Nanobody variants against a YwqK family antitoxin

The nanobody covered a stretch of strands and adjoining loops on its target, a toxin-antitoxin system YwqK family antitoxin from Actinomycetes. The strands displayed many aromatic and aliphatic side chains, while the loops mixed basic residues with polar and hydrophobic ones. All structures and binding outcomes described here were computed, not measured.

Target sequence: MAEEYFKDGTVSGVGEYLDGERHGPWTFYFKNGSVKARGSYDSGQLDGEWIWHREAGGLLQQGAFVDGLQHGRWQRWHDTGNRLDDGFFERGKKSGEWVTYDKAGVEAKRKVYR

Starting nanobody: QLQLVETGGGLVKPGGSLRLSCVVSGFEVFDYGMAWVRQAPGKELEWVSSIYGIEGTIYYEDSVKGRFTISTDNAKNTLYLQMSSLKPEDTAVYYCARLPLRSIGRRYWGQGTQVTVSS

Predicted complex (target, then binder):
Amino acid sequence: MAEEYFKDGTVSGVGEYLDGERHGPWTFYFKNGSVKARGSYDSGQLDGEWIWHREAGGLLQQGAFVDGLQHGRWQRWHDTGNRLDDGFFERGKKSGEWVTYDKAGVEAKRKVYR
Amino acid sequence: QLQLVETGGGLVKPGGSLRLSCVVSGFEVFDYGMAWVRQAPGKELEWVSSIYGIEGTIYYEDSVKGRFTISTDNAKNTLYLQMSSLKPEDTAVYYCARLPLRSIGRRYWGQGTQVTVSS
Repeated sequence: MAEEYFKDGTVSGVGEYLDGERHGPWTFYFKNGSVKARGSYDSGQLDGEWIWHREAGGLLQQGAFVDGLQHGRWQRWHDTGNRLDDGFFERGKKSGEWVTYDKAGVEAKRKVYR
Repeated sequence: QLQLVETGGGLVKPGGSLRLSCVVSGFEVFDYGMAWVRQAPGKELEWVSSIYGIEGTIYYEDSVKGRFTISTDNAKNTLYLQMSSLKPEDTAVYYCARLPLRSIGRRYWGQGTQVTVSS
């Protein structure tokens, strides 16, 4: 396990390298030590399921990457913990129906992407 | 095809103001971290400001805090930099950039717009 650091010396990330590139599972941290992001790399590219957190706690966004591009279902959350939006990406582009919610959790908008 | 186009640069006197715009196509600015970066002649690239739409956070380089304001208009898919109290040391080419979701073989930068602060 290798470590990456903020300029002040606190750990900013933990994972492995392969041939000088991030590879395999990685965890990133805010300066206060809480988890900022977790997921995997494939030779320097984001790969598989990734989860991001807000510094104050709770989820920020979640979804997967294929070949370094967003792919599959993606969800984002407001700072209140309620859903912000929900939809799909296909190789880095939004696709299908996306639903957006307001901070109270009420559906506010739907949009269909080709 | 992703495209970022900066406009709004020009010649301005010290103490003046300019508003830079970056019209984006091919992705939604809200979905990514976006930044303004500048390069003065003979200098390295310098981050100026970043905005993360989903996260709701904004960052400024220390020398521009209180003078520059980054913002977006999501309906127009446009990133802005409002610059006030301009100084000669702000003279640079300013670029709009998408922050780092990796994309194979692509750099997500615009062509830049020149800002010159001079008497």

Residues are numbered sequentially along each chain, not by an antibody scheme. Each round mutated the incumbent, the best nanobody so far, and was judged against it. Target residues are identified as such, and all others belong to the binder.

Round 1. S103P, in CDR3, lowered predicted affinity. The serine had no lasting contact with the target, and the proline variant could not be placed reliably. Proline restricts the backbone, which may have been awkward in this version of the loop.

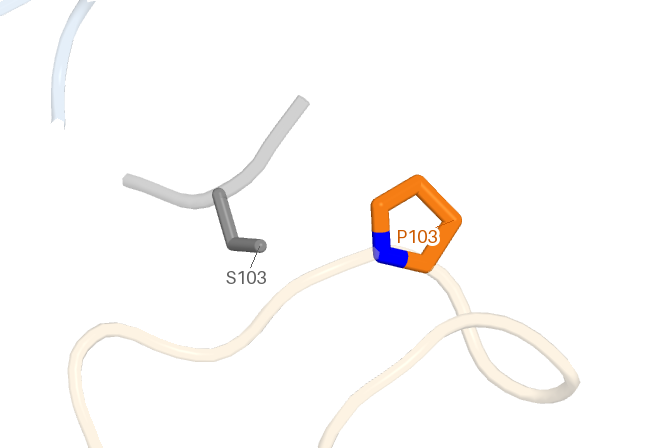
S103P overlaid on the incumbent's pose, with the old side chain gray and the new one orange; target residues, blue elsewhere, were too distant to draw. Dashes in these pictures mark polar contacts in a single prediction; the description keeps to bonds found in a majority of the models.

Round 2. I104G, one position along, was predicted to be highly damaging. Isoleucine had rested against target Q45, and no dependable binding mode emerged with glycine. The loss of that packing may have mattered in the starting loop.

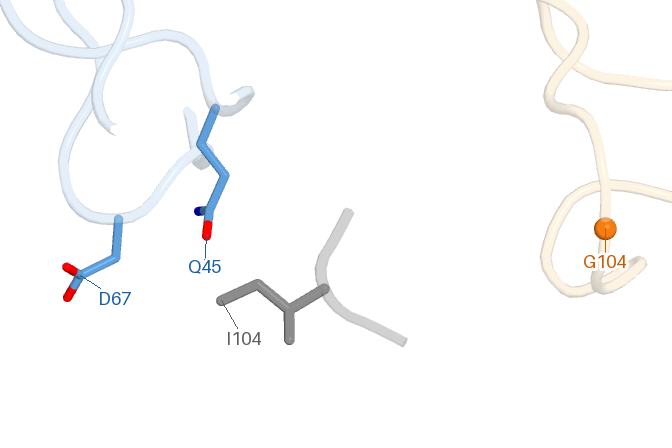
I104G overlaid on the incumbent's pose, near target Q45 and D67.

Round 3. With E55W, in CDR2, predicted affinity fell sharply. Glutamate had lain against target L60 while its backbone hydrogen-bonded to target R54. The variant's placement was uncertain, but a bulky indole plausibly fitted this spot poorly.

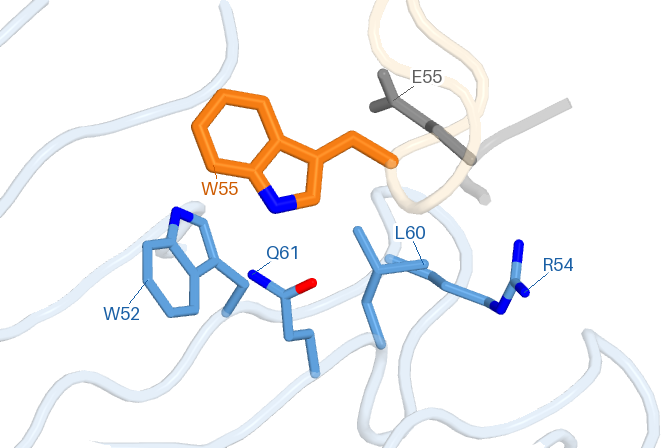
E55W with target W52, R54, L60 and Q61.

Round 4. E55I was also expected to give a much weaker binder. Although isoleucine might seem a natural partner for target L60, no convincing complex formed. Together with round 3, this suggested that hydrophobicity could not replace what the flexible, polar glutamate offered.

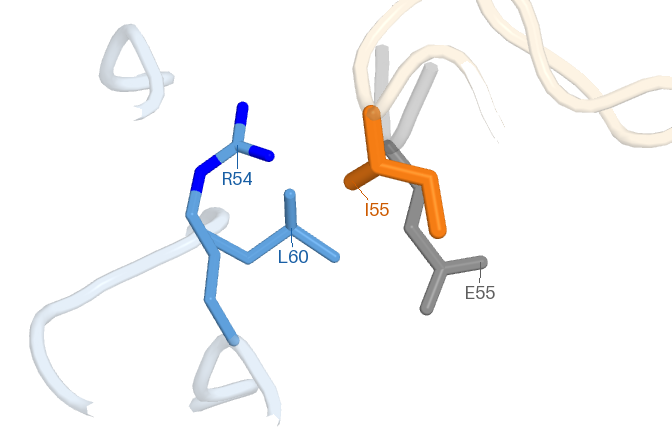
E55I overlaid on the incumbent's pose, beside target R54 and L60.

Round 5. D31E, in CDR1, caused a steep drop in predicted affinity. Aspartate had formed salt bridges with target R76 and K94, close to the like charge of target D85. The variant could not be positioned with confidence. Since the charge was unchanged, the extra methylene probably upset a closely spaced arrangement.

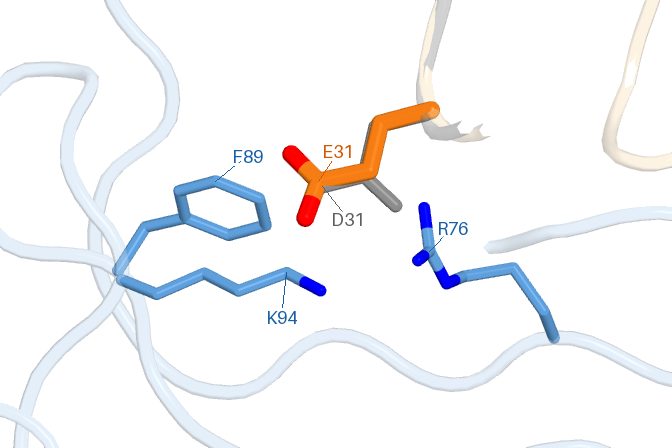
D31E overlaid on the incumbent's pose, among target R76, F89 and K94.

Round 6. L101I/R102H/I104H was predicted to be severely damaging. In CDR3, L101 had touched target F65, R102 had hydrogen-bonded to the backbone of target G44, and both R102 and I104 had leaned on target Q45. With three mutations and no trustworthy pose, none could be singled out.

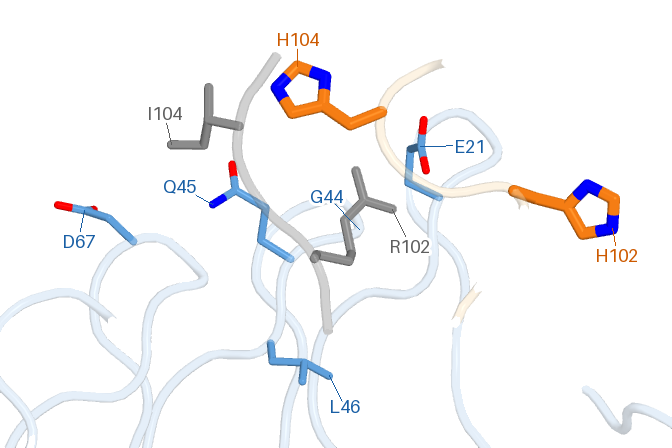
R102H and I104H overlaid on the incumbent's pose, near target G44, Q45 and L46.

Round 7. S103P/I104G left predicted affinity about level, so the starting design remained the incumbent. P103 grazed target R22 and Y41, while G104 gave up the contact with target Q45. Each mutation had been damaging alone, so their effects were not additive. Perhaps the flexible glycine accommodated its rigid neighbour.

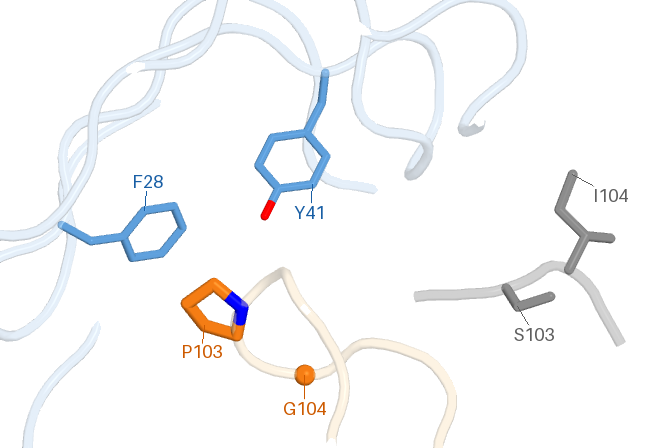
S103P/I104G near target F28 and Y41, with the incumbent overlaid on the new pose.

Round 8. D31E/E55N/L101I, spanning all three CDRs, was expected to be a far weaker binder. The original residues had engaged target R76, K94, R54, L60 and F65, and their replacements yielded no reliable complex. D31E alone could have accounted for the loss, leaving the other two hard to judge.

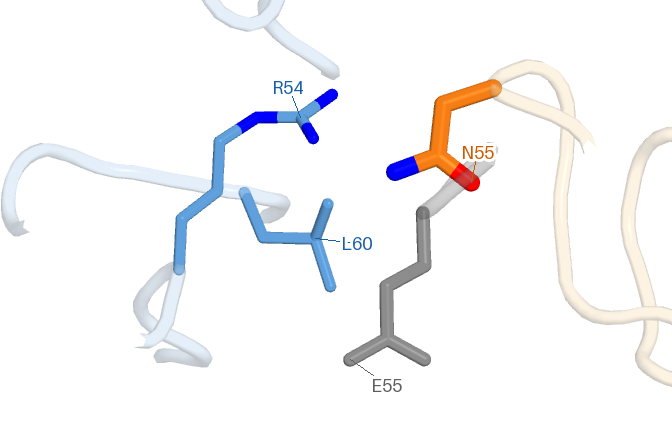
E55N overlaid on the incumbent's pose, beside target R54 and L60.

Round 9. R102A/S103P raised predicted affinity and became the incumbent. Where arginine had met target G44 and Q45, alanine nestled against target L46 and W50. P103 gained packing with target F28, as did I104 with target R22. Removing the long, charged side chain may have let the loop settle on hydrophobic surface, making use of a proline that had been harmful alone.

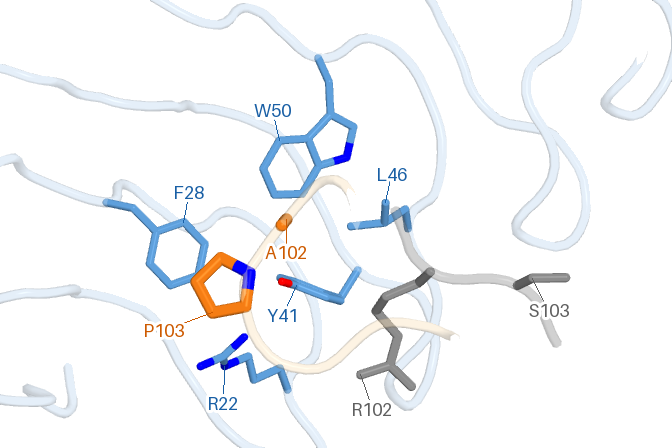
R102A/S103P near target F28, L46 and W50, with the earlier binder overlaid on the new pose.

Round 10. G26N/E55Q was predicted to be tolerated, with no gain, and was not kept. In CDR1, N26 brushed target K93, where glycine had made no stable contact. Q55 still lay on target L60 but lacked the backbone hydrogen bond to target R54. A polar side chain of glutamate's shape seemed sufficient, even without the charge.

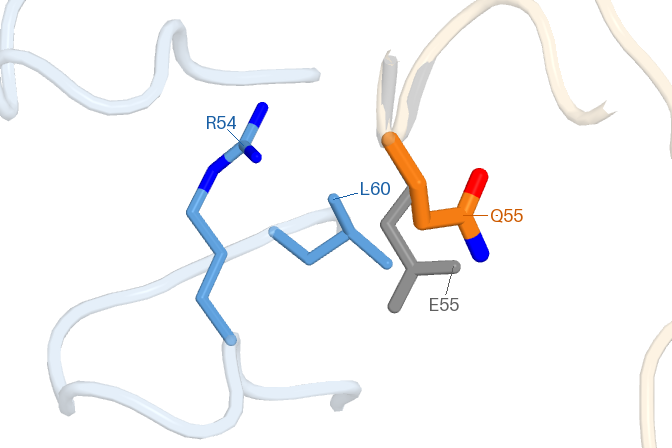
E55Q beside target R54 and L60.

Round 11. I54L/T57K/L101F was predicted to be advantageous, and all three mutations were carried forward. In CDR2, L54 retained the backbone hydrogen bond to target R54 and the packing on target L60 and R76, adding target Q61. Position 57 had no steady partner before or after. L101 had by now been touching target F65 and Q70, and phenylalanine extended this packing to target L46 and W52, though without leucine's backbone bond to the latter. A102 shifted from target L46 to F28, and I104 eased off target R22. Fuller packing was a likely cause, but no mutation was tested alone.

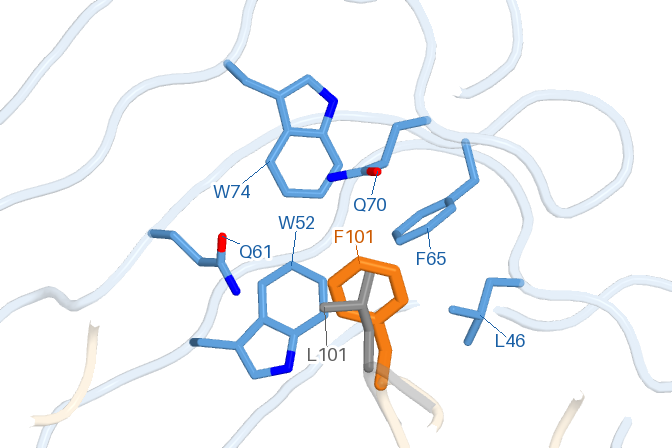
L101F among target L46, W52, F65, Q70 and W74.

Round 12. I104G, on this background, gave a rise in predicted affinity and was adopted. Isoleucine had only skimmed target R22, and glycine made similarly faint contact with target R22 and G44. Nearby, F101 gained a backbone hydrogen bond to target W52 and packing on target W74, while A102 left target F28 and took over target L46 from F101. Unlike in round 2, isoleucine had little packing to lose, and glycine's freedom probably helped its neighbours seat.

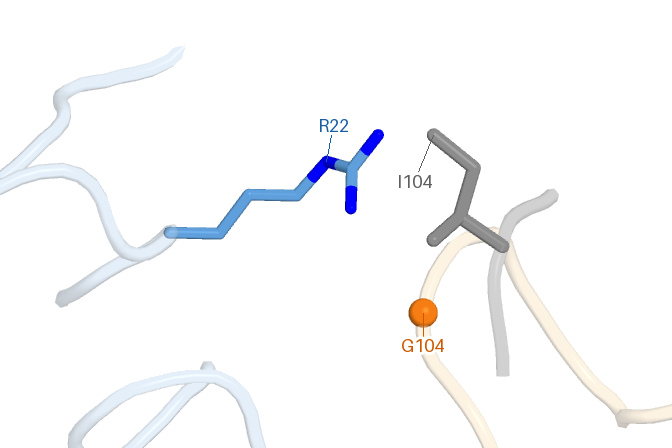
I104G near target R22.

Round 13. P103E was expected to make a weaker binder. Glutamate preserved the backbone hydrogen bonds to target R22 and Y41 but lay against target R22 instead of F28, and F101 lost its bond to target W52. Proline's fit against the aromatic ring apparently suited this loop better.

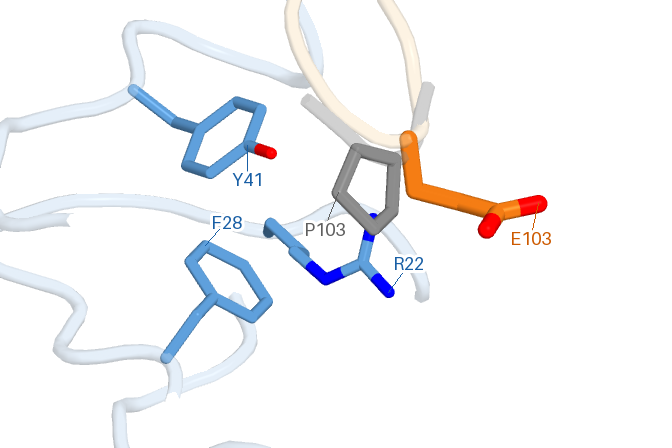
P103E with target R22, F28 and Y41.

Round 14. With A102Y/G104R/G105D, predicted affinity plunged. A102 had sat on target L46 and W50, with both glycines lightly touching the surface, but none of the replacements held a contact. The binder shifted, F101 lost its hold on target W52, and Y32 its packing on target Q70. Three larger side chains may have been too much for this part of CDR3.

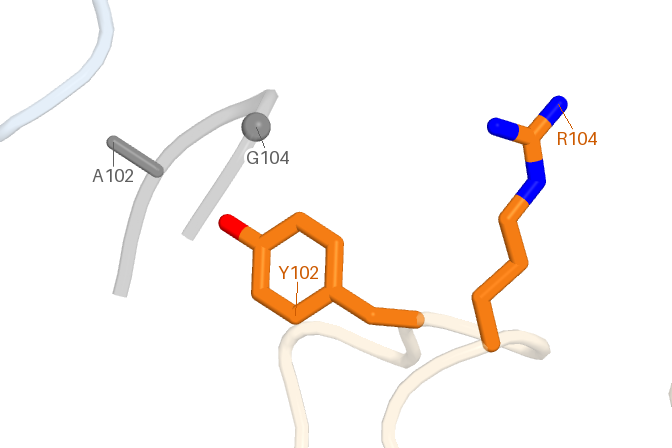
A102Y and G104R, with the incumbent overlaid on the new pose and no target residue near enough to draw.

Round 15. E55R was predicted to be strongly damaging. The binder moved, so that arginine met target Y5 instead of L60, and F30 came away from target L84. A positive charge may have been unwelcome near target R54.

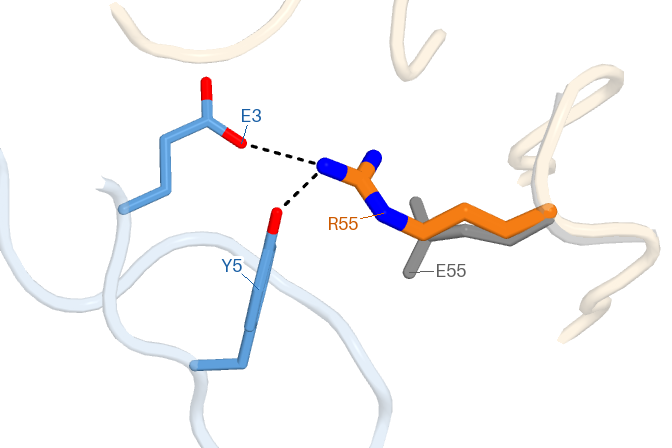
E55R near target E3 and Y5, with the incumbent overlaid on the new pose.

Round 16. A102F/Y108L made little difference to predicted affinity, and the incumbent stayed. F102 added target F28, A37 and W52 to alanine's partners, while L108, late in CDR3, lost tyrosine's slight touch on target L69. E28 gained packing on target K94 and Y113. F101 gained target L46 but lost target W74 and its hydrogen bond to target W52, so gains and losses may have cancelled.

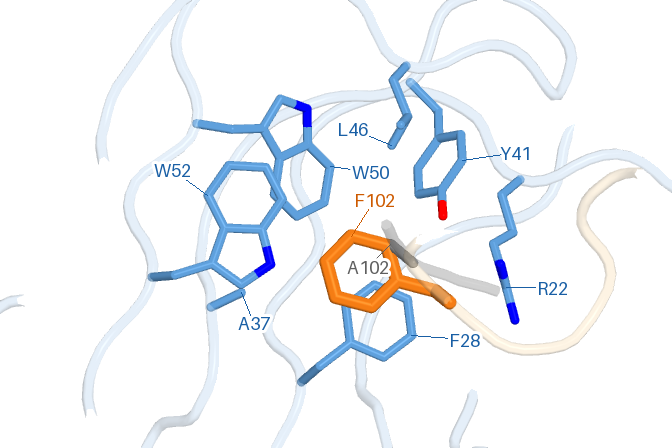
A102F among target F28, A37, L46, W50 and W52.

Round 17. P103Y/G105Y/Y108H greatly reduced predicted affinity. Y103 kept proline's contacts and added target K36 and A37, Y105 reached target G44 and Q45, and H108 had no stable partner. These additions may have displaced more valuable interactions: the F101 bond to target W52 disappeared, as did the packing of A102 on target L46 and of Y32 on target Q70.

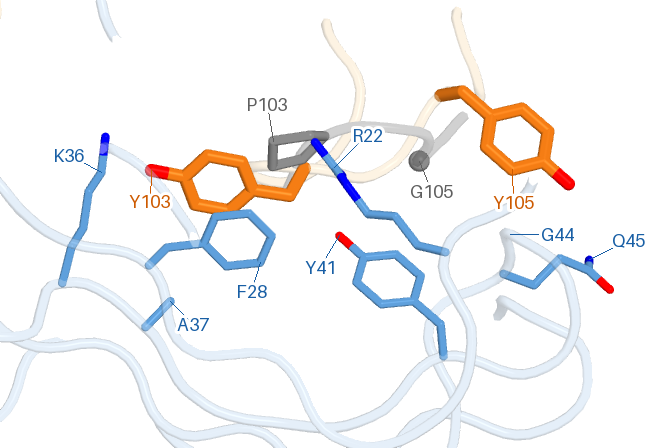
P103Y and G105Y with target F28, K36, A37, G44 and Q45.

Round 18. E28W/F101L/A102W was expected to bind far more weakly. In CDR1, E28 had made a salt bridge with target K94 and a hydrogen bond to target Y113, while F101 and A102 had covered the hydrophobic patch around target W50 and W52. The variant had no well-defined pose, so the cause remained unresolved.

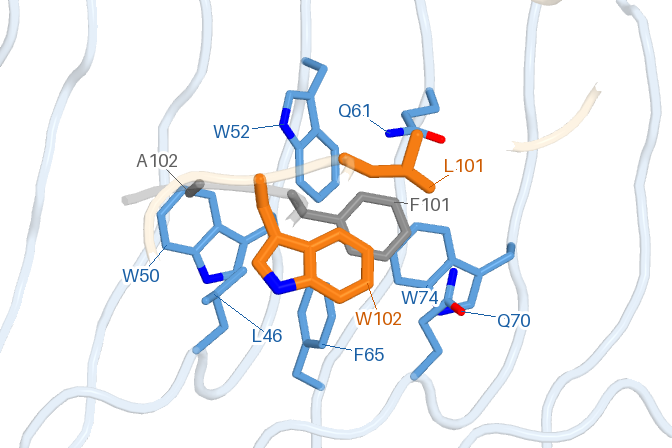
F101L and A102W with target L46, W50, W52, F65 and W74.

Round 19. Y32F/L54I/F101D was predicted to be roughly neutral and was not adopted. In CDR1, F32 lost the hydrogen bond to target Q70 but still packed there and reached target F89. I54 exchanged target Q61 for L84. D101 shed packing on target W52 and W74, yet kept target F65 and the backbone bond to target W52. It also hydrogen-bonded to target Q70, which may have offset the lost ring.

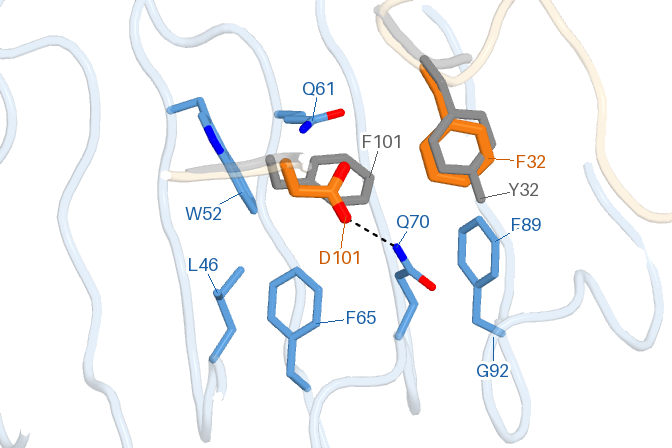
F101D and Y32F with target W52, F65, Q70 and F89.

The best design was the incumbent from round 12, carrying I54L/T57K/L101F/R102A/S103P/I104G. It was expected to be a far stronger binder than the start, and its interface was modelled with confidence.

Final nanobody: QLQLVETGGGLVKPGGSLRLSCVVSGFEVFDYGMAWVRQAPGKELEWVSSIYGLEGKIYYEDSVKGRFTISTDNAKNTLYLQMSSLKPEDTAVYYCARLPFAPGGRRYWGQGTQVTVSS

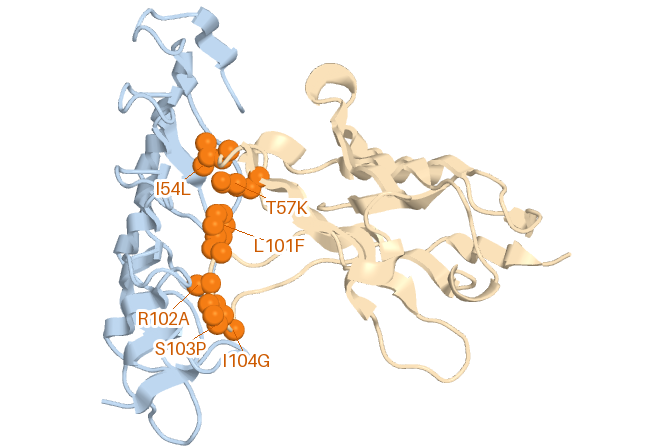
The final complex, with the target pale blue, the binder pale orange and side chains that differ from the start as orange spheres.

The predictions favored a CDR3 seated on the target's hydrophobic surface: F101 against target W52, F65 and W74, A102 against target L46 and W50, and P103 against target F28, followed by a flexible G104. Proline and glycine helped only in designs that also had alanine at 102. Aspartate at 101 and phenylalanine at 102 were each tolerated in combinations, but loading several large or charged residues into positions 102 to 105 was disfavored.

In CDR2, the models favored an aliphatic residue at 54 against target L60 and R76, and glutamate or glutamine at 55, where tryptophan, isoleucine and arginine were best avoided. In CDR1, the preferred design kept F30 on target L84, Y32 on target Q70, and the acidic E28 and D31 facing target K94. D31 also paired with target R76, and even lengthening it to glutamate was predicted to be costly.